# Designing an antibody Fv against arginyl-tRNA synthetase

Target, a Flavobacteriaceae bacterium arginyl-tRNA synthetase sequence: MLRNVSYKNEKQELEINELVGKPFGLFKRIKEGGVGSGKLLITKADKDIENLLILDHNLNYCNIEMRPNGIIVYFRVLLETYAIIIPYYKLVIFKVDAQEYTLNIDQKFVKIKVKGKGNHGFFRRIMEQKAIDYDKYKIN

Starting Fv, numbered sequentially along each chain: VH: EVQLQQSGAELVRPGASVKLSCTASGFPDTFLVIHWVKQRPEQGLEWIGRIYPEIDRTRYAPKFQDKATITADTSSNTAYLQLSSLTSEDTAVYYCTRGDFDKDGTMFYWGQGTTLTVSS VL: DIQMTQTTSSLSASLGDRVTISCRASQDISNNLNWYQQKPDGTVKLLIYYTNNLHSGVPSRFSGSGSGTDYSLTISNLEQEDIATYFCQQNYLYPYTFGGGTKLEIK

Co-folded model of the target and the binder:
Amino acid sequence: MLRNVSYKNEKQELEINELVGKPFGLFKRIKEGGVGSGKLLITKADKDIENLLILDHNLNYCNIEMRPNGIIVYFRVLLETYAIIIPYYKLVIFKVDAQEYTLNIDQKFVKIKVKGKGNHGFFRRIMEQKAIDYDKYKIN
Amino acid sequence: EVQLQQSGAELVRPGASVKLSCTASGFPDTFLVIHWVKQRPEQGLEWIGRIYPEIDRTRYAPKFQDKATITADTSSNTAYLQLSSLTSEDTAVYYCTRGDFDKDGTMFYWGQGTTLTVSS
Amino acid sequence: DIQMTQTTSSLSASLGDRVTISCRASQDISNNLNWYQQKPDGTVKLLIYYTNNLHSGVPSRFSGSGSGTDYSLTISNLEQEDIATYFCQQNYLYPYTFGGGTKLEIK
């Protein structure tokens, strides 16, 4: 789900929370090395995301927020902030090489270049949350 | 090309422990899942458990919870199955298998199997 | 645990025949059903995943169908290389479980 999140919108916030869960509490954010990534580079994406990215001549950086039931990929286009909201059950992660990941959402994708152990560690934590979420559907 | 190479046949005494290995080769497009499967002679297949090596997260069938320990070493692309307190019931062929993280429980590739014989 | 039942333990057929192997789950598994082939030498390969998706490199004479609790594997135009034991497997709930197998022999 791609949304412009530049402006506060309570209906949109509820929609996001239904898809990926509410934000983690402050204690979890501090204790577990945060629930947000550092700065990441988008190298390629599907057409609707690419059409936004080409409007900004700066490098296409993003940040990822972990939620209980999914992730949110934030990126800026000029003065506006966009979000890609991805529930774990729709998320497929490909490790293309040592420093690049592809996030698939149904039939759409975003390729992200990842530098540094901290950001690679963040992706491992995404995998852990996805595994926890997935297991809920396999136990009952 | 994905290949799974398992360690050689083992002959062990009752009460001992054994550690079987499975080395994966080939570049995966996705994060991997390694399953272990038991087959006794003239019998069906039993799922022992699986590991997500990248995050060291395991799941066992209840029958094997106190029998089996699954581990992995991502630096060598090797998964291990340790079986403890061996009895004649543990005499079987053990397969390692590989799947994708997002298609957990589908075993796309199988190793050649390791024969374990528990004999007094 | 979900029990997977293959009521036919062995099956004999002629070259060129069409055979169907049945598999029943003890509860609805929502098409989370895979088929594996084990050759006499012990080699195991995935044939079909998620009821009807043919794995890469598997001949098109293999097909799968079913829903709910009832699933089947169909092999058309039997060939000598199809001598094997065929297992169904559910990946709907832990623990994952297999059917007892159906041994296919060619006359």

All structures and binding effects described here are computed predictions, and none has been measured.

## CDR-H3 and CDR-L3

Step 1. Binder residues carry the prefix H: (heavy) or L: (light), and target residues carry none. H:Phe101 rests against Met127, Lys130 and Ala131. L:Asn91 makes a backbone hydrogen bond to Lys138, and L:Leu93 touches Lys138 and Asn140. Would H:F101M, L:N91S and L:L93I together tighten or loosen the grip on the target?

Result: Neither, likely; predicted binding is about the same. The new residues keep the old contacts, although H:Phe31 loses touch with Lys95. Preserving hydrophobic character and the backbone bond probably makes the set tolerable. The starting design remains the template, the best design so far and the basis for the next step.

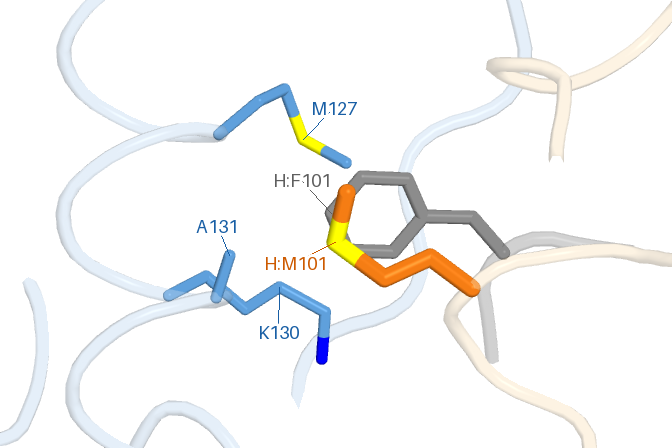
H:F101M beside Met127, Lys130 and Ala131, with the old side chain gray, the new one orange and target residues blue. Only one of the repeated predictions is pictured each time, with dashes for its possible hydrogen bonds; a bond that most other predictions lack is treated as absent in the text.

Step 2. H:Asp102 lies against Val92 and forms a salt bridge with Lys130. Is this binder improved by H:D102N?

Result: It appears so; predicted binding improves, and the mutation enters the template. Asparagine gives up the salt bridge, stays against Val92 and hydrogen-bonds to the backbone of Ile93. Elsewhere, L:Tyr94 gains packing on Asp135 while H:Phe101 slips off Ala131. An amide can donate a hydrogen bond where a carboxylate cannot, which may suit this target strand better than a charge does.

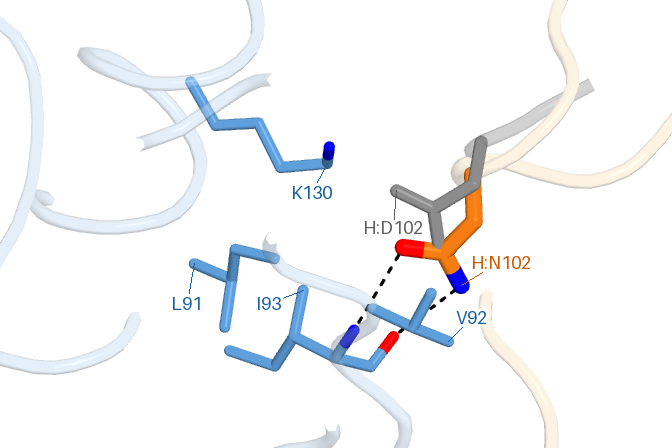
H:D102N with Leu91, Val92, Ile93 and Lys130.

Step 3. H:Phe101 touches Met127 and Lys130, and H:Asn102 holds Val92 and Ile93. L:Tyr94 hydrogen-bonds to Asp135, pairs backbones with Lys138 and packs against both. Do H:F101Y, H:N102H and L:Y94E amount to a gain in affinity?

Result: No, predicted affinity falls sharply, and the template stands. The variant cannot be placed reliably on the target, so its contacts are unknown. Glutamate near Asp135 could be repelled, and the larger heavy-chain residues could crowd their sites, but the effects cannot be separated.

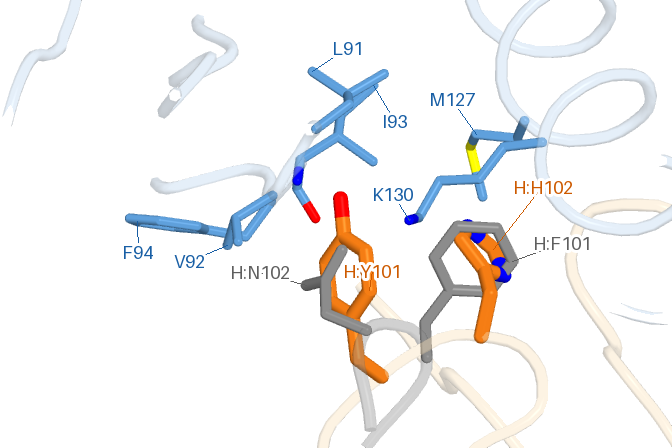
H:N102H and H:F101Y laid onto the template's pose, among Leu91, Val92, Ile93, Phe94, Met127 and Lys130.

Step 4. H:Asp104 only grazes Lys138, and L:Tyr92 makes marginal contact with Tyr137 and Lys138. Would H:D104A with L:Y92K tighten or loosen the grip?

Result: Tighten it, by prediction, and both mutations are kept. H:Ala104 settles against Tyr134, which also gains hydrogen bonds from the H:Gly105 backbone and from L:Tyr96. L:Lys92 stays peripheral. A small, uncharged residue may let the loop close around Tyr134, though this step cannot divide the credit.

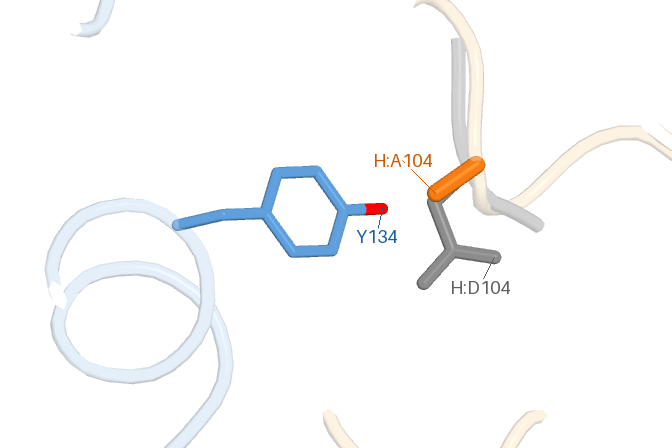
H:D104A next to Tyr134.

Step 5. In this template H:Phe101 covers Met127, Lys130 and Ala131, and H:Ala104 touches Tyr134. Is the binder improved by H:F101L and H:A104D?

Result: It appears not; predicted binding is much worse, and the pair is dropped. Both new residues keep their predecessors' partners, and L:Tyr96 now packs on Lys138. However, H:Gly105 and L:Tyr96 lose their hydrogen bonds to Tyr134, and H:Glu54 leaves Met127. Aspartate plausibly disturbs the arrangement around Tyr134, although leucine may share the blame.

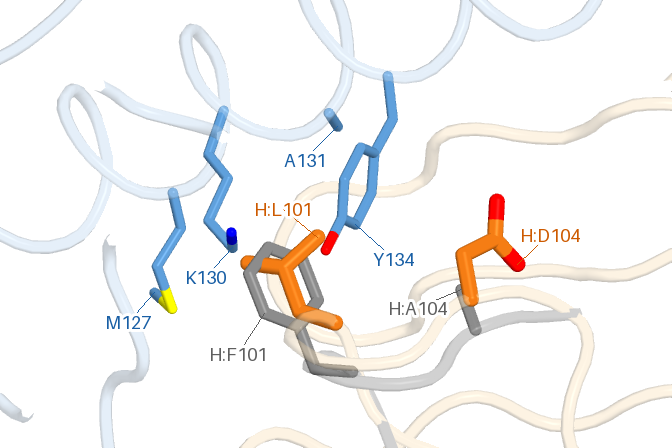
H:F101L and H:A104D with Met127, Lys130, Ala131 and Tyr134.

## Along the helical face

Step 6. H:Tyr52 and H:Phe101 both touch Ala131, the latter also reaching Met127 and Lys130, while L:Asn91 bonds to Lys138. Is the combination of H:Y52R, H:F101H and L:N91G affinity-enhancing?

Result: No, it greatly reduces predicted affinity and is discarded. No dependable binding geometry emerges. Charged or polar groups may sit poorly on the greasy Met127 and Ala131 patch, and glycine may loosen CDR-L3, but no single cause is established.

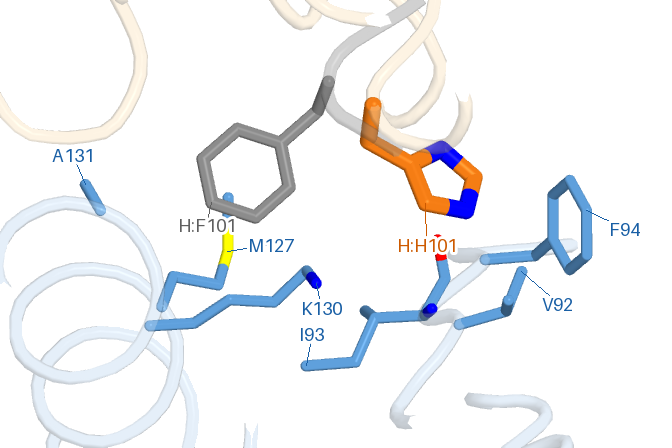
H:F101H laid onto the template's pose, with Val92, Ile93, Phe94, Met127, Lys130 and Ala131.

Step 7. L:Asn32, in CDR-L1, just brushes Lys138. Would L:N32D tighten or loosen the grip?

Result: Neither, likely; the prediction hardly moves, and the template keeps asparagine. Aspartate does form a salt bridge with Lys138. The attraction may only repay the cost of stripping water from the two charges.

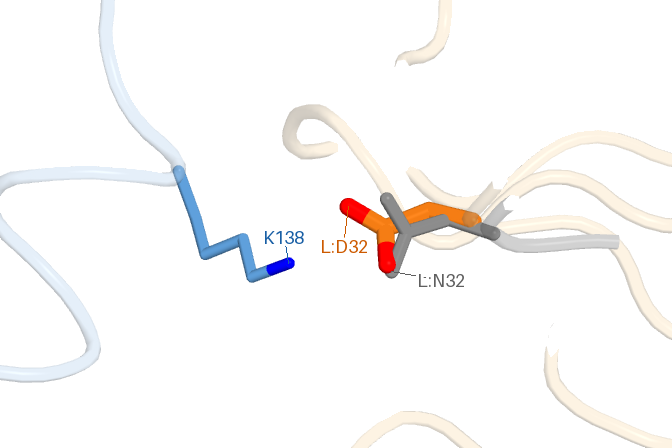
L:N32D beside Lys138.

Step 8. H:Tyr52 rests on Ala131, H:Arg59 forms a salt bridge with Asp135 and touches Ile139, and H:Lys103 has no lasting partner on the target. Is the binder improved by H:Y52F, H:R59M and H:K103Y?

Result: It appears so; binding is predicted to strengthen, and all three join the template. H:Phe52 keeps Ala131, H:Met59 packs against Asp135 in place of the old contacts, and H:Tyr103 skims Val92. H:Thr30 loses Phe94, and H:Ile55 loses Arg124. These contacts do not explain the gain. With H:Arg50 and H:Arg57 already paired to Asp135, shedding positive charge may ease repulsion, but none of the mutations is tested alone.

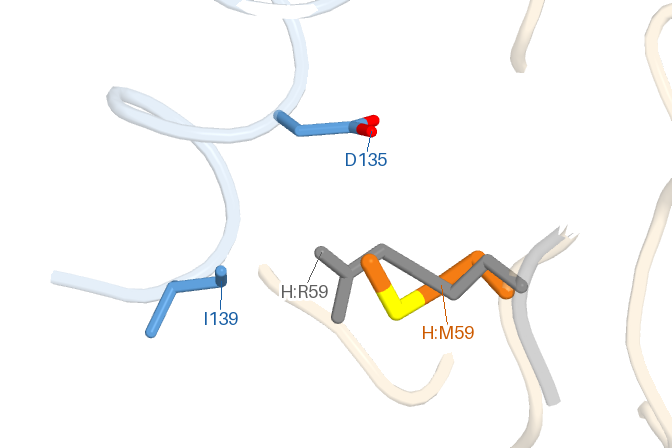
H:R59M with Asp135 and Ile139.

Step 9. L:Asn91 reaches the target through its backbone hydrogen bond to Lys138. Is L:N91G a gain-of-affinity substitution?

Result: No, predicted affinity drops steeply, so asparagine stays. The backbone bond survives, leaving no lost contact to account for the drop. Since serine is tolerated among the mutations of step 1, a side chain here may help hold CDR-L3 in shape. This mutation could also contribute to the loss in step 6.

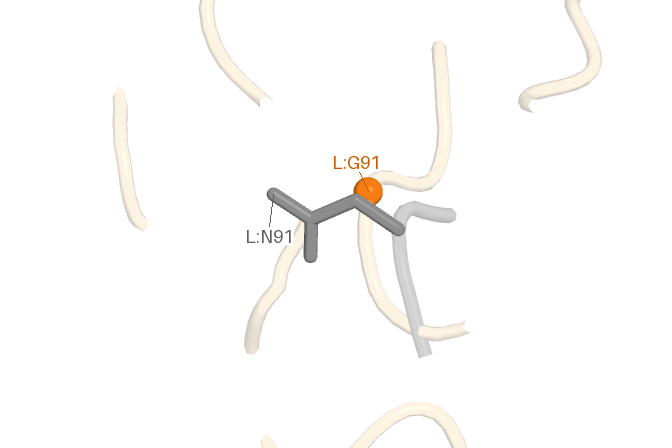
L:N91G, with no target residue close enough to be drawn.

## CDR-H1 and CDR-H2

Step 10. H:Phe31 nestles among the target's strand residues Ile93, Phe94, Lys95 and Tyr101 and its helical Met127. H:Ile55 lies against Met127 and Glu128. Would H:F31S with H:I55M tighten or loosen the grip?

Result: Loosen it considerably, according to the prediction, and neither is kept. H:Ser31 makes no stable contact, H:Met55 shifts to Glu128 and Ala131, and H:Glu54 loses Met127. Serine is probably too small and polar to replace the ring, though methionine may add to the loss.

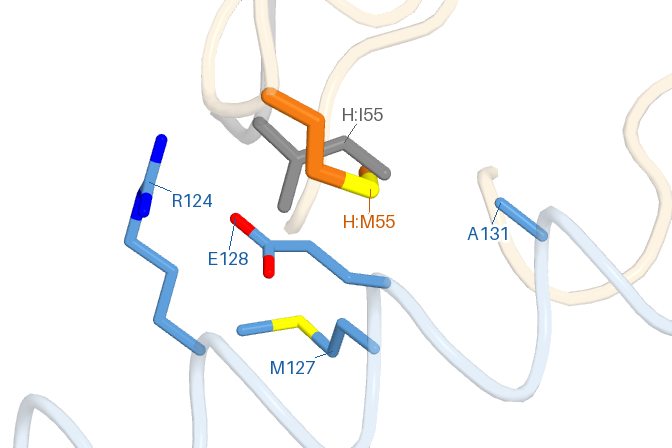
H:I55M with Arg124, Met127, Glu128 and Ala131.

Step 11. H:Ile55 again starts against Met127 and Glu128. Is the binder improved by H:I55F alone?

Result: It appears not; predicted binding worsens, and isoleucine remains. The ring adds Arg124 and Ala131 to its partners. H:Phe52 gains packing on Tyr134, H:Phe101 a backbone bond to it, and H:Arg57 contact with Ala131. Yet H:Phe31 loses Ile93, Lys95 and Tyr101. The extra bulk seems to shift the antibody toward the helical face at the expense of more valuable packing on the strands.

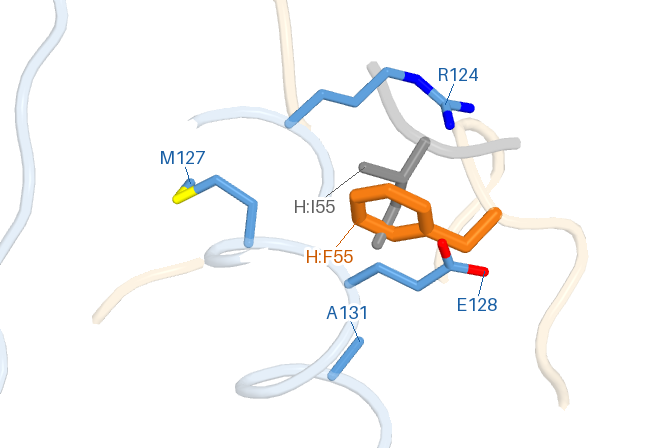
H:I55F with Arg124, Met127, Glu128 and Ala131.

## Around Ile93 and Tyr134

Step 12. H:Asn102 packs on Val92 and Ile93 and bonds to the Ile93 backbone, while the H:Gly105 backbone bonds to Tyr134. Do H:N102Y and H:G105D yield a gain in affinity?

Result: No, predicted affinity is far lower, and the template is unchanged. The modelled complex is too uncertain to show contacts. Tyrosine may be too bulky for the asparagine's site, and aspartate may strain a turn that suits glycine; either or both could be responsible.

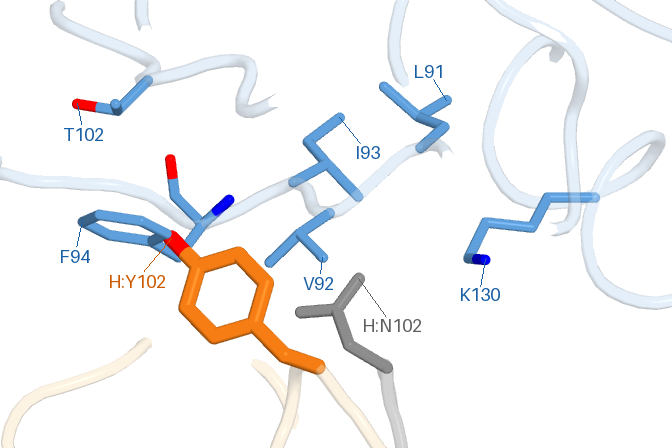
H:N102Y laid onto the template's pose, with Leu91, Val92, Ile93, Phe94, Thr102 and Lys130.

Step 13. H:Ala104 touches Tyr134, L:Lys92 grazes Tyr137 and Lys138, and L:Leu93 packs against Lys138 and Asn140. Would H:A104D, L:K92L and L:L93I tighten or loosen the grip?

Result: The prediction is a much looser grip, and the set is dropped. H:Asp104 packs on Tyr134 and makes a backbone bond to it, L:Leu92 makes one to Lys138, and L:Ile93 keeps only Lys138. As in step 5, L:Tyr96 packs on Lys138, and both it and H:Gly105 lose their bonds to Tyr134. The repetition points to aspartate, although it never appears as the sole mutation.

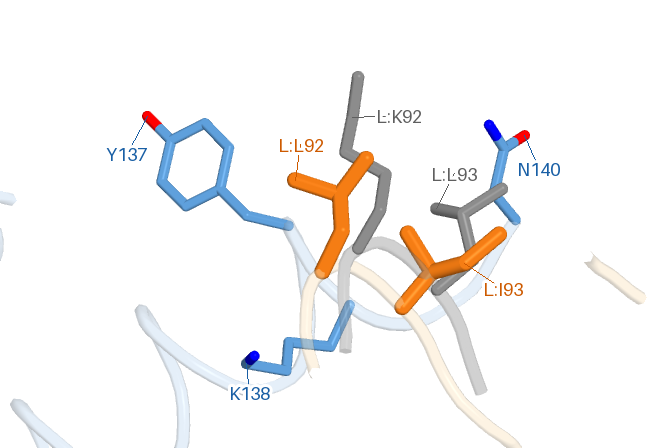
L:L93I and L:K92L with Tyr137, Lys138 and Asn140.

Step 14. H:Phe31 spans Ile93, Phe94, Lys95, Tyr101 and Met127. Is the binder improved by H:F31R?

Result: It appears not; predicted binding worsens greatly, and phenylalanine stays. Arginine retains only Phe94, and H:Asn102 loses its packing on Ile93. A flexible, charged side chain likely fits poorly in this largely hydrophobic site beside Lys95. Together with step 10, this suggests that the ring anchors the interface.

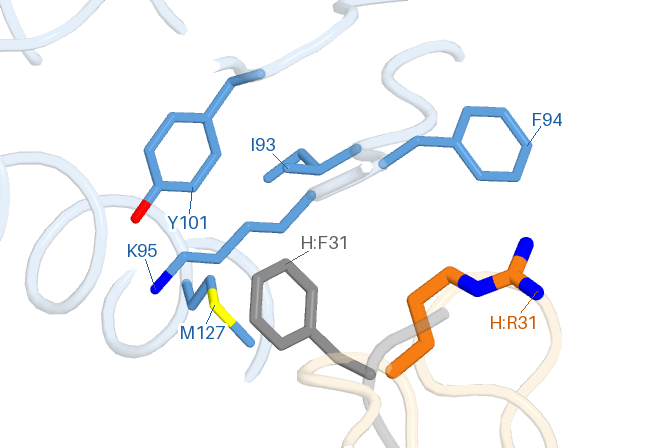
H:F31R with Ile93, Phe94, Lys95, Tyr101 and Met127.

## The complete interface

The best design overall is the template from step 8, carrying H:Y52F, H:R59M, H:D102N, H:K103Y, H:D104A and L:Y92K. It is predicted to bind far better than the starting Fv, with a confidently modelled interface.

Its sequence: VH: EVQLQQSGAELVRPGASVKLSCTASGFPDTFLVIHWVKQRPEQGLEWIGRIFPEIDRTMYAPKFQDKATITADTSSNTAYLQLSSLTSEDTAVYYCTRGDFNYAGTMFYWGQGTTLTVSS VL: DIQMTQTTSSLSASLGDRVTISCRASQDISNNLNWYQQKPDGTVKLLIYYTNNLHSGVPSRFSGSGSGTDYSLTISNLEQEDIATYFCQQNKLYPYTFGGGTKLEIK

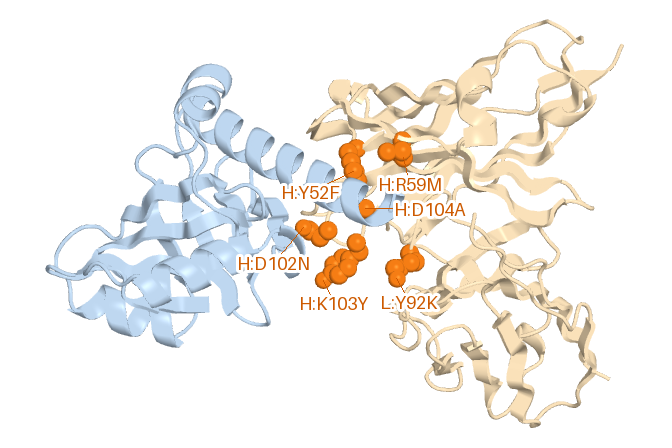
The whole final complex, with the target pale blue, the binder pale orange and side chains that differ from the start as orange spheres.

The predictions favor a binder that holds both the target's strands and its helical face. On the strands, they favor the aromatic H:Phe31 between Ile93, Tyr101 and Met127, and the neutral amide of H:Asn102 at the Ile93 backbone. Around Met127 and Ala131, the best design uses hydrophobic H:Phe52 and H:Phe101 with the compact H:Ile55.

Near Tyr134, the preference is for small H:Ala104 and H:Gly105, which accompany the hydrogen bonds from that glycine and L:Tyr96. Asp135 is met by H:Arg50, H:Arg57 and L:Tyr94, leaving H:Met59 free to be uncharged. Lys138 is held by backbone bonds from L:Asn91 and L:Tyr94 and by packing from L:Leu93.

The clearest things to avoid are arginine in place of H:Phe31, phenylalanine in place of H:Ile55 and glycine in place of L:Asn91. Aspartate at H:104, rings at H:102 and more polar rings at H:101 are also suspect, though judged only in combinations. An added salt bridge or broader packing does not by itself improve predicted binding, particularly when an existing anchor is displaced.